Biochemist: The target is a type II toxin-antitoxin system RelE/ParE family toxin from Pseudomonas.

Target sequence: MAKFKIQYASTAEQSLYSQITHLQPHIGNAGAQQKLSRLIVEVEALLSNNPLAYPISSQASLFGITQYRELNHDGYRIFYEPFENEQLVVVGLILAQKQSVEDQLIHYCLMFDR

Starting nanobody, numbered sequentially along the chain: QGQLVESGGGLVQPGGSLRLSCADAGDTFGSGEMAWYRQAPGKERELVARIFYPDLTNYADFVKGRFTISRDNAKSTLYLQMNSLKPEDTAMYYCARRSYTEGSPYAIDYWGQGTRVTVSA

Predicted structure:
């Protein structure tokens, strides 16, 4: 099976930056960089190999966002959309598991759906 | 126009340093992921380093500690500082820019022509 290319929507990059900001007071900028850099490497290995292995997000579906699948890894929820014919995965959002999915989807959904 | 132009390659002794530059003539510099890739003869192209908005960096395991990716948005230029070079680093080095257009199932990838780095053993 050919590996999928991984791309990031602007919302995913914004949410990554938000995670760095949340972590900086606790583990410093270098620590936050290392943690999220490792997360990205591990998530991309999983998604490039088999992006259909993870379920369509039931939480996102409740708000009319039915294109996302959800990978849960190392304390984070990774919302992404596979495009099988293009061998492409687009990551749409990266949230810490403890964050309210509803609140974050509403925030980013307005940017995404409009 | 995603025209990326790499420079700064050359011949260097083991343990030496080079600074690669990638000028982006497009108007979208400073947004989206940018990266350096390399390809040695007979091998597949591999990621060296990448940078996400605004400055989250990510490095391949083989280059951590030796290379530093950075960008200067005012000059529309991406850099790769390469220190402690080894013969295994001999390759063509390519600058890449990736952007995802919202509302499309396609990402736009732009590649440079490459700059050659040779580390003589």
């Amino acid at each position: 099976m050919a590996k999928f290319k991984i791309q990031y929507a602007s919302t995913a990059e914004q949410s990554l930056y938000s995670q760095i900001t949340h972590l900086q007071p606790h583990i410093g900028n270098a620590g936050a960089q290392q943690k999220l850099s490792r997360l990205i490497v591990e998530v991309e290995a999983l998604l490039s190999n088999n992006p259909l292995a993870y379920p369509i997000s039931s939480q996102a579906s409740l708000f009319g966002i039915t294109q996302y699948r959800e990978l849960n890894h190392d304390g984070y929820r990774i919302f992404y959309e596979p495009f099988e014919n293009e061998q492409l995965v687009v990551v749409g959002l990266i949230l810490a598991q403890k964050q309210s999915v509803e609140d974050q989807l509403i925030h980013y959904c307005l940017m995404f759906d409009r | 126009q995603g025209q990326l132009v790499e420079s700064g390659g050359g011949l260097v002794q083991p343990g030496g340093s080079l600074r690669l530059s990638c000028a982006d003539a497009g108007d979208t510099f400073g947004s989206g992921e940018m990266a350096w890739y390399r390809q040695a003869p007979g091998k597949e192209r591999e990621l060296v380093a990448r940078i996400f908005y605004p400055d989250l960096t990510n490095y391949a395991d083989f280059v951590k500690g030796r290379f530093t990716i950075s960008r200067d948005n005012a000059k529309s230029t991406l850099y790769l500082q390469m220190n402690s070079l080894k013969p295994e680093d001999t390759a063509m080095y390519y600058c890449a820019r990736r952007s995802y257009t919202e509302g499309s199932p396609y990402a736009i990838d732009y590649w440079g022509q490459g700059t050659r780095v040779t580390v003589s053993a």

Structural biologist: Every complex here is modelled, and every binding outcome is predicted rather than measured.

Biochemist: Predict the consequence of Arg50 to Lys, Phe52 to Leu and Asn58 to His in the binder's CDR2. Arg50 forms a salt bridge with target Glu44, Phe52 rests against target Tyr8, Glu13 and Ile40, and Asn58 hydrogen-bonds to target Ser37.

Structural biologist: Much weaker engagement is predicted, so the starting design remains our template. The mutant cannot be placed reliably on the target, and the loss cannot be assigned to any one substitution.

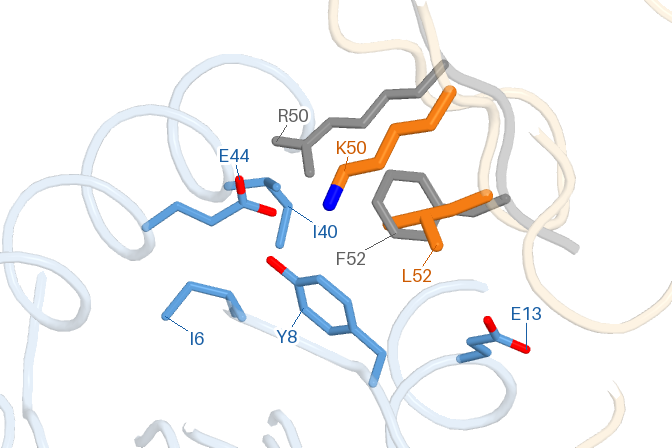
Binder Phe52 to Leu and Arg50 to Lys, with old side chains gray, new ones orange, and target Ile6, Tyr8, Glu13, Ile40 and Glu44 blue. Throughout, dashed lines are the polar contacts of just the one model drawn; the text counts only contacts that most of the models share.

Biochemist: Is it favourable to combine Thr57 to Asp, Asn58 to Pro and Pro105 to Tyr? Thr57's backbone hydrogen-bonds to target Gln33, Asn58 bonds to target Ser37, and Pro105 lies against target Phe83.

Structural biologist: No, it is predicted to be strongly unfavourable. No dependable binding arrangement emerges. Proline lacks asparagine's side-chain amide and restricts the backbone, which may contribute.

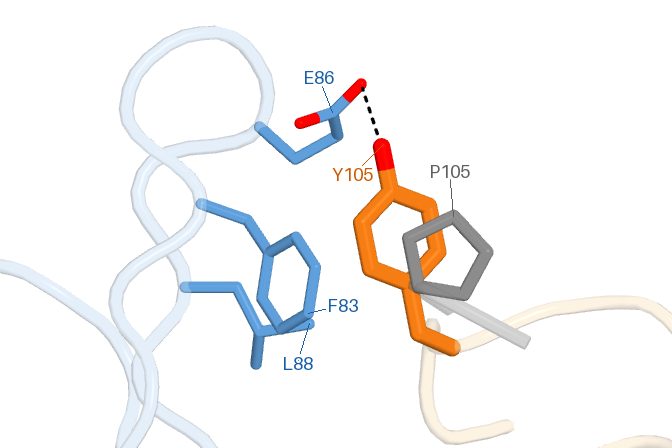
Binder Pro105 to Tyr beside target Phe83, Glu86 and Leu88.

Biochemist: What's Pro105 to Leu alone likely to do to binding, at that CDR3 contact with target Phe83?

Structural biologist: Likely nothing, according to the prediction, and the template keeps proline. Leucine also lies against Phe83, so either nonpolar side chain seems adequate.

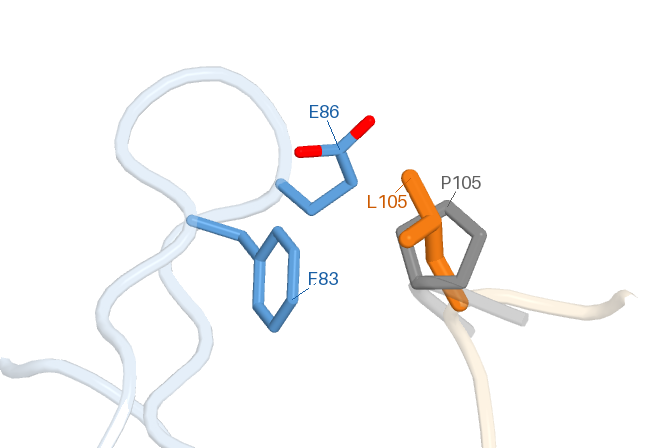
Binder Pro105 to Leu with target Phe83 and Glu86.

Biochemist: Predict the effect of Thr57 to Phe, where the binder's backbone bonds to target Gln33.

Structural biologist: Weaker engagement is expected. The mutant's placement is uncertain, so its contacts offer no explanation. A bulky ring may be hard to accommodate where the chains approach so closely.

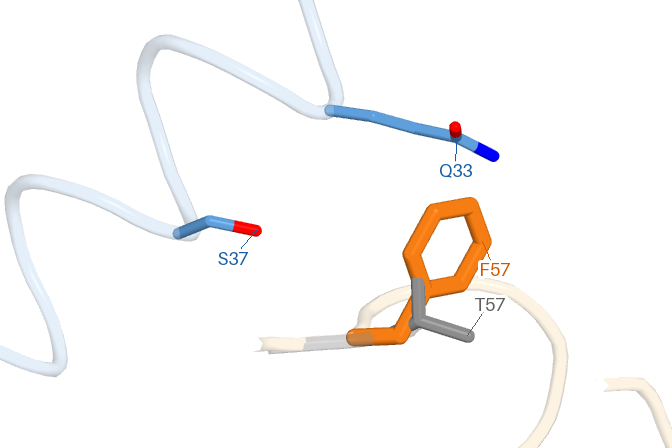
Binder Thr57 to Phe near target Gln33 and Ser37.

Biochemist: Could you say whether Glu33 to Met in the binder's CDR1 is favourable? The glutamate only grazes target Tyr8 and Glu13.

Structural biologist: Yes, it is favourable in the prediction, and this mutant becomes the template. Met33 makes a backbone hydrogen bond to Glu13. That bond needs no particular side chain, so the benefit may come from removing a negative charge beside the target's glutamate.

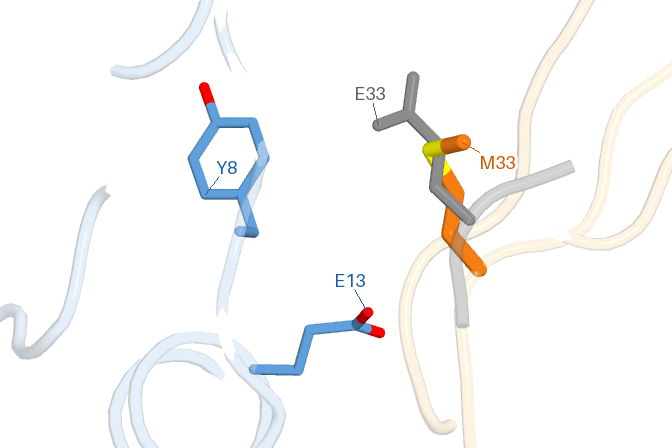
Binder Glu33 to Met with target Tyr8 and Glu13.

Biochemist: What's Arg50 to Lys likely to do by itself? The arginine pairs with target Glu44.

Structural biologist: It is predicted to diminish binding greatly, leaving no trustworthy pose. Positive charge alone appears insufficient. Arginine's longer reach and broad, hydrogen-bonding guanidinium group may be what Glu44 requires.

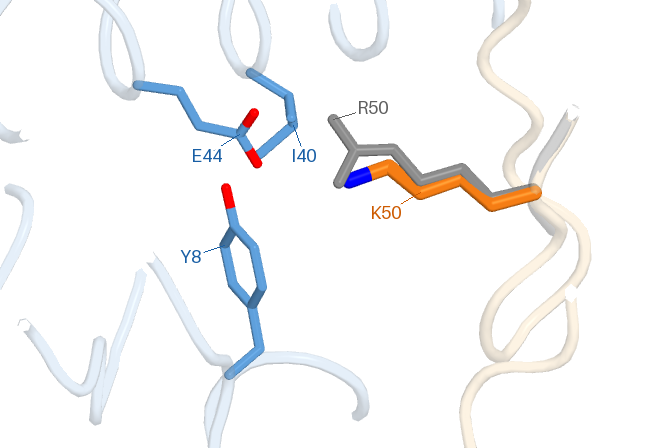
Binder Arg50 to Lys, overlaid on the template's pose, with target Tyr8, Ile40 and Glu44.

Biochemist: Predict the consequence of Gly30 to Asn, Pro54 to Gly and Asp109 to Glu. Gly30 has no consistent target contact, Pro54 leans on target Tyr17, and Asp109 forms a salt bridge with target Lys5.

Structural biologist: Stronger engagement is predicted, and all three enter the template. Asn30 still has no steady partner, Gly54 only brushes Tyr17, and Glu109 hardly reaches Lys5. However, binder Tyr53 now settles against Tyr17. Glycine may let the loop adjust to allow this, though no substitution can be credited individually.

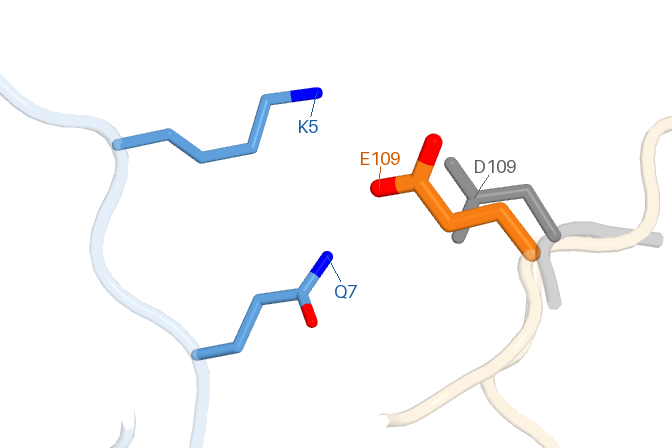
Binder Asp109 to Glu with target Lys5 and Gln7.

Biochemist: Are Gly32 to Ala, Phe52 to Ser and Tyr100 to Ser favourable together? Gly32 skims target Glu13, and Phe52 now meets target Tyr8, Glu13 and Leu16. Tyr100 lies along target Tyr8, Ala9 and Ser10, bonding to Tyr8's backbone.

Structural biologist: No, predicted binding is far worse, with no convincing complex. Replacing both aromatic rings with small serines probably removes much of the packing, although Ala32 could also matter.

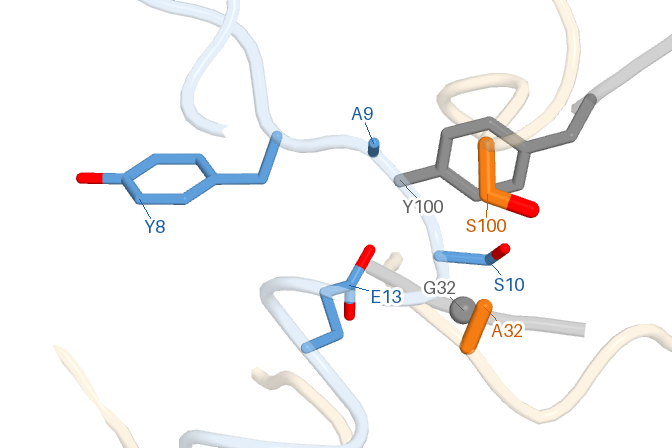
Binder Tyr100 to Ser and Gly32 to Ala, overlaid on the template's pose, with target Tyr8, Ala9, Ser10 and Glu13.

Biochemist: What's Asp55 to Arg likely to do? Its backbone hydrogen-bonds to target Gln33.

Structural biologist: It is expected to diminish binding sharply. Yet Arg55 keeps that bond, and also packs against and hydrogen-bonds to target Tyr17. The contacts don't explain the loss, a reminder that added contacts need not improve a design.

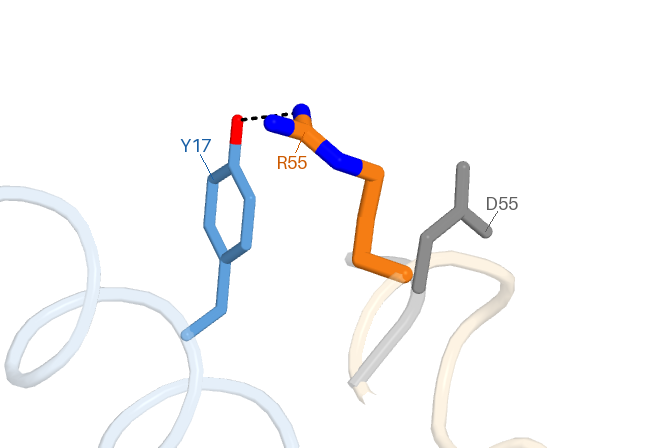
Binder Asp55 to Arg beside target Tyr17.

Biochemist: Predict engagement after Met33 to Arg, Arg50 to Met and Arg98 to Met. Met33's backbone bonds to target Glu13, Arg50 pairs with target Glu44, and Arg98 rests on target Gln7.

Structural biologist: The prediction is far weaker engagement, without a reliable pose. Methionine cannot form the Glu44 salt bridge, a plausible cause given the earlier lysine result, but the other substitutions may contribute.

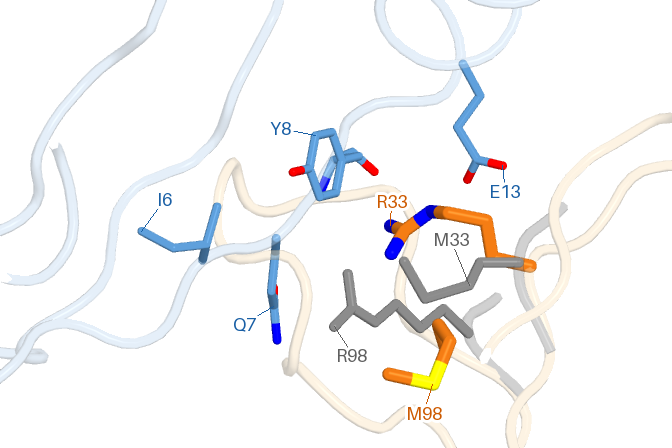
Binder Met33 to Arg and Arg98 to Met, overlaid on the template's pose, with target Ile6, Gln7, Tyr8 and Glu13.

Biochemist: Would Gly32 to Ala, Arg50 to Lys and Tyr53 to Asn be favourable? Gly32 grazes target Glu13 and Arg50 bridges to target Glu44. Tyr53 covers target Glu13, Gln14 and Tyr17, with its backbone bonded to Glu13.

Structural biologist: No, the modelled effect is strongly unfavourable, and the binder's position is unresolved. Lys50 is damaging enough alone, so this says little about the other two.

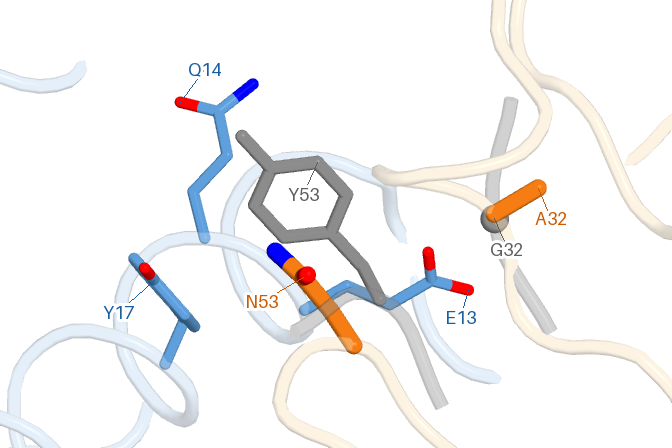
Binder Tyr53 to Asn and Gly32 to Ala with target Glu13, Gln14 and Tyr17.

Biochemist: What are Arg50 to Tyr, Tyr53 to Val and Leu56 to Phe likely to do? The first two have the contacts just described, and Leu56 nestles among target Leu16, Ile20, Gln33, Leu36 and Ser37.

Structural biologist: They are predicted to diminish binding greatly, and no clear pose emerges. Losing the salt bridge, shrinking residue 53 and crowding the space between the target's helices could each play a part.

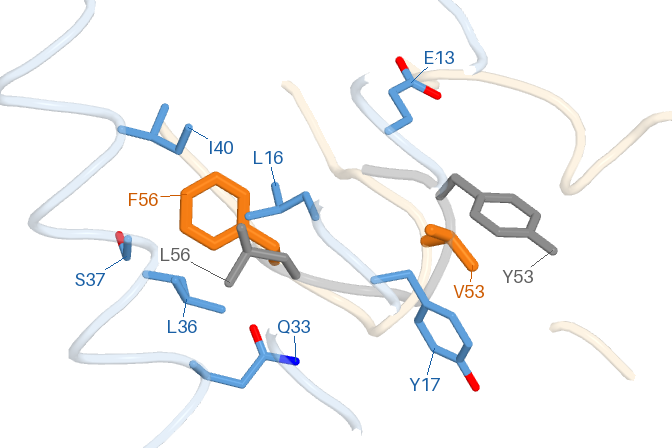
Binder Leu56 to Phe and Tyr53 to Val with target Glu13, Leu16, Tyr17, Gln33, Leu36, Ser37 and Ile40.

Biochemist: Predict the consequence of Ala107 to Gln. The alanine makes only glancing contact with target Gln7.

Structural biologist: Essentially no change in engagement is expected, so alanine stays. Gln107 packs against Gln7, but binder Tyr100 loses its bond to the backbone of target Tyr8, and binder Tyr106 loses its packing with target Leu88. The gain and losses may cancel.

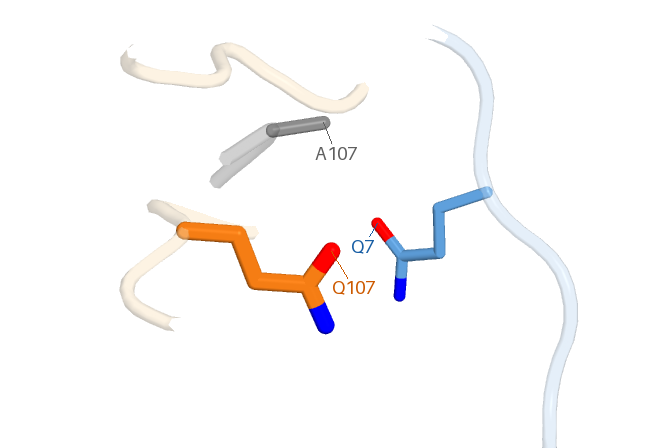
Binder Ala107 to Gln beside target Gln7.

Biochemist: Is Tyr106 to Arg a favourable change? The tyrosine sits against target Phe83 and Leu88.

Structural biologist: Yes, predicted binding improves, and Arg106 joins the template. It keeps those contacts, reaches target Val90 and forms a salt bridge with target Glu86, while binder Pro105 gains contact with target Phe112. Arginine probably suits this spot because its hydrocarbon stem can cover the nonpolar strand residues while its tip meets the acid.

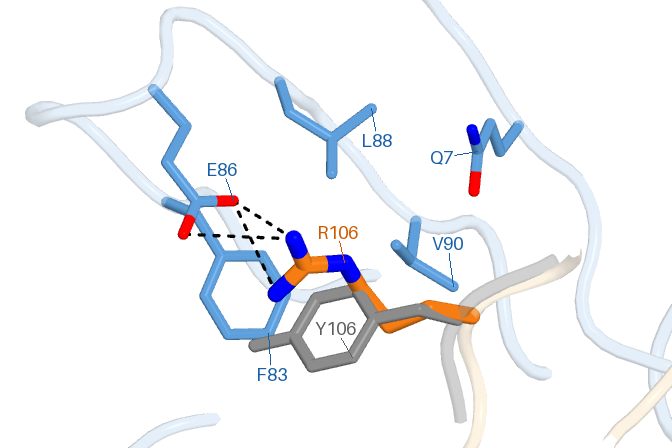
Binder Tyr106 to Arg with target Gln7, Phe83, Glu86, Leu88 and Val90.

Biochemist: What are Met33 to Leu, Asn58 to Ser and Pro105 to Ala likely to do? Met33's backbone bonds to target Glu13, Asn58 bonds to target Ser37, and Pro105 touches target Phe112.

Structural biologist: They diminish computed binding. Leu33 and Ala105 preserve their respective contacts, but Ser58 has no lasting partner. Serine may be too short to reach Ser37, though its effect isn't isolated.

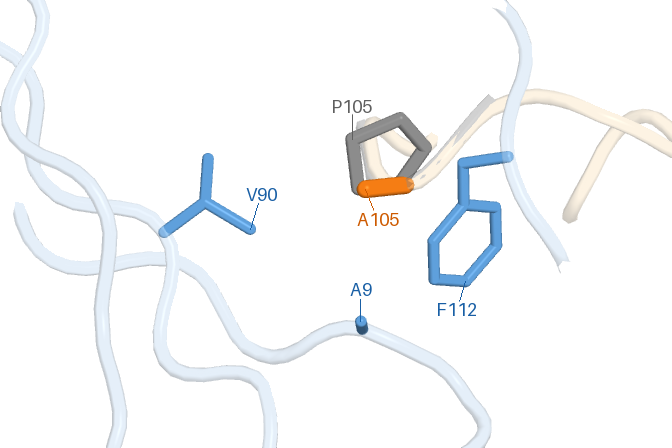
Binder Pro105 to Ala with target Ala9, Val90 and Phe112.

Biochemist: Predict the effect of Phe52 to Tyr, Arg98 to Trp and Tyr100 to Met. Phe52 contacts target Tyr8, Glu13 and Leu16, and Arg98 contacts target Gln7. Tyr100 lies on target Ala9 and Ser10, hydrogen-bonding to Glu13 and the Tyr8 backbone.

Structural biologist: Much weaker engagement is predicted, with no credible placement. Methionine lacks tyrosine's hydrogen-bonding hydroxyl, and the bulkier residues at 52 and 98 may fit poorly, but these possibilities cannot be separated.

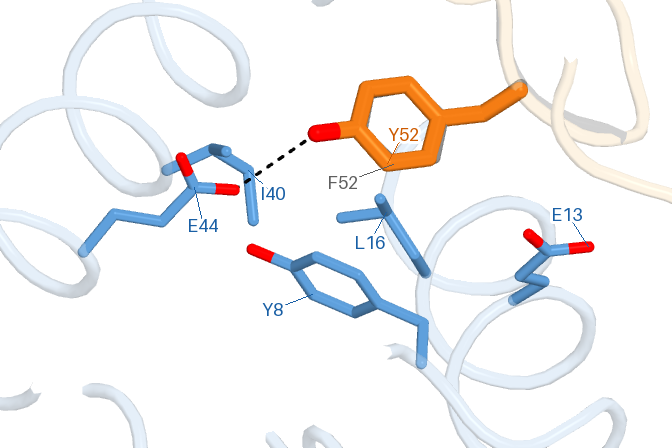
Binder Phe52 to Tyr with target Tyr8, Glu13, Leu16, Ile40 and Glu44.

Biochemist: Could you say whether Phe52 to Met alone is favourable, against the same target Tyr8, Glu13 and Leu16?

Structural biologist: No, it is predicted to be highly unfavourable. Methionine touches the same residues, and binder Leu56 gains contact with target Ser37. However, binder Thr57 loses its backbone bond to target Gln33, and binder Arg106 leaves target Val90. The rigid ring may seat the binder in a way a flexible chain cannot.

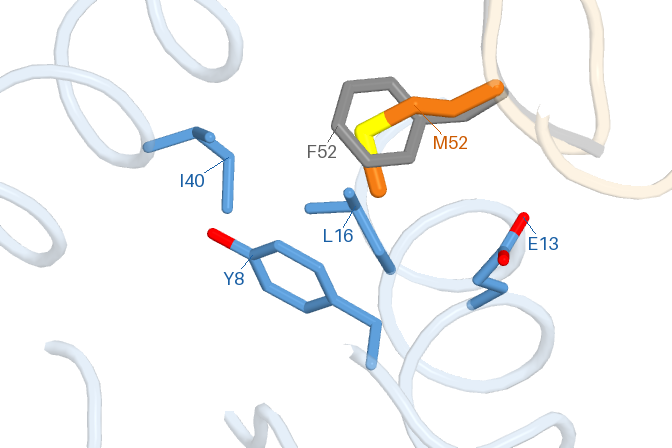
Binder Phe52 to Met with target Tyr8, Glu13, Leu16 and Ile40.

Biochemist: What are Thr28 to Ile, Met33 to Glu and Asp55 to Gly likely to do? Thr28 has no regular target contact, while the backbones of Met33 and Asp55 bond to target Glu13 and Gln33, respectively.

Structural biologist: They are expected to diminish binding. Ile28 finds no steady partner and both backbone bonds persist, but binder Arg106 loses target Val90. Restoring an acid beside Glu13 fits the earlier suggestion of charge repulsion, although the other substitutions may share responsibility.

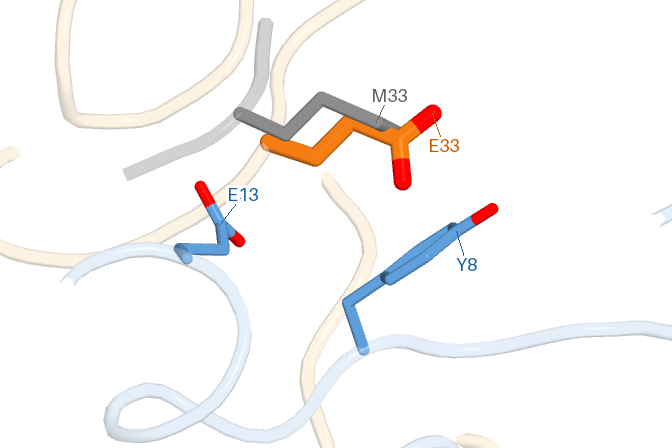
Binder Met33 to Glu with target Tyr8 and Glu13.

Biochemist: Which design is best overall?

Structural biologist: The template carrying Gly30 to Asn, Glu33 to Met, Pro54 to Gly, Tyr106 to Arg and Asp109 to Glu. Its predicted binding is far better than the starting design's, with moderate confidence in the modelled interface.

Final sequence: QGQLVESGGGLVQPGGSLRLSCADAGDTFNSGMMAWYRQAPGKERELVARIFYGDLTNYADFVKGRFTISRDNAKSTLYLQMNSLKPEDTAMYYCARRSYTEGSPRAIEYWGQGTRVTVSA

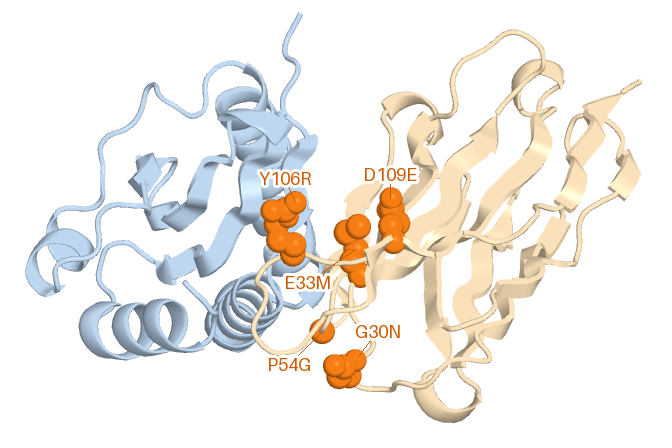
The whole final complex, with the target pale blue, the binder pale orange and side chains that differ from the start as orange spheres.

Biochemist: What does this target want from a binder?

Structural biologist: The predictions favour a CDR2 fitted against the target's helices. The clearest requirements are arginine at binder position 50 for target Glu44, and phenylalanine at 52 for target Tyr8, Glu13 and Leu16. The binder's aromatic Tyr53, aliphatic Leu56 and hydrogen-bonding Asn58 and Tyr100 also look worth keeping, though that evidence comes from combined substitutions.

They also favour uncharged methionine at binder position 33 beside target Glu13, and arginine at 106 to span target Phe83, Leu88 and Val90 and pair with Glu86. Binder positions 105 and 107 tolerate some variation, and the salt bridge to target Lys5 appears dispensable.

In the binder, the predictions argue against an acid at 33, arginine at 55 and a bulky ring at 57. Even the conservative choices of lysine at 50 or methionine at 52 fare badly, suggesting that shape matters there as well as charge or hydrophobicity.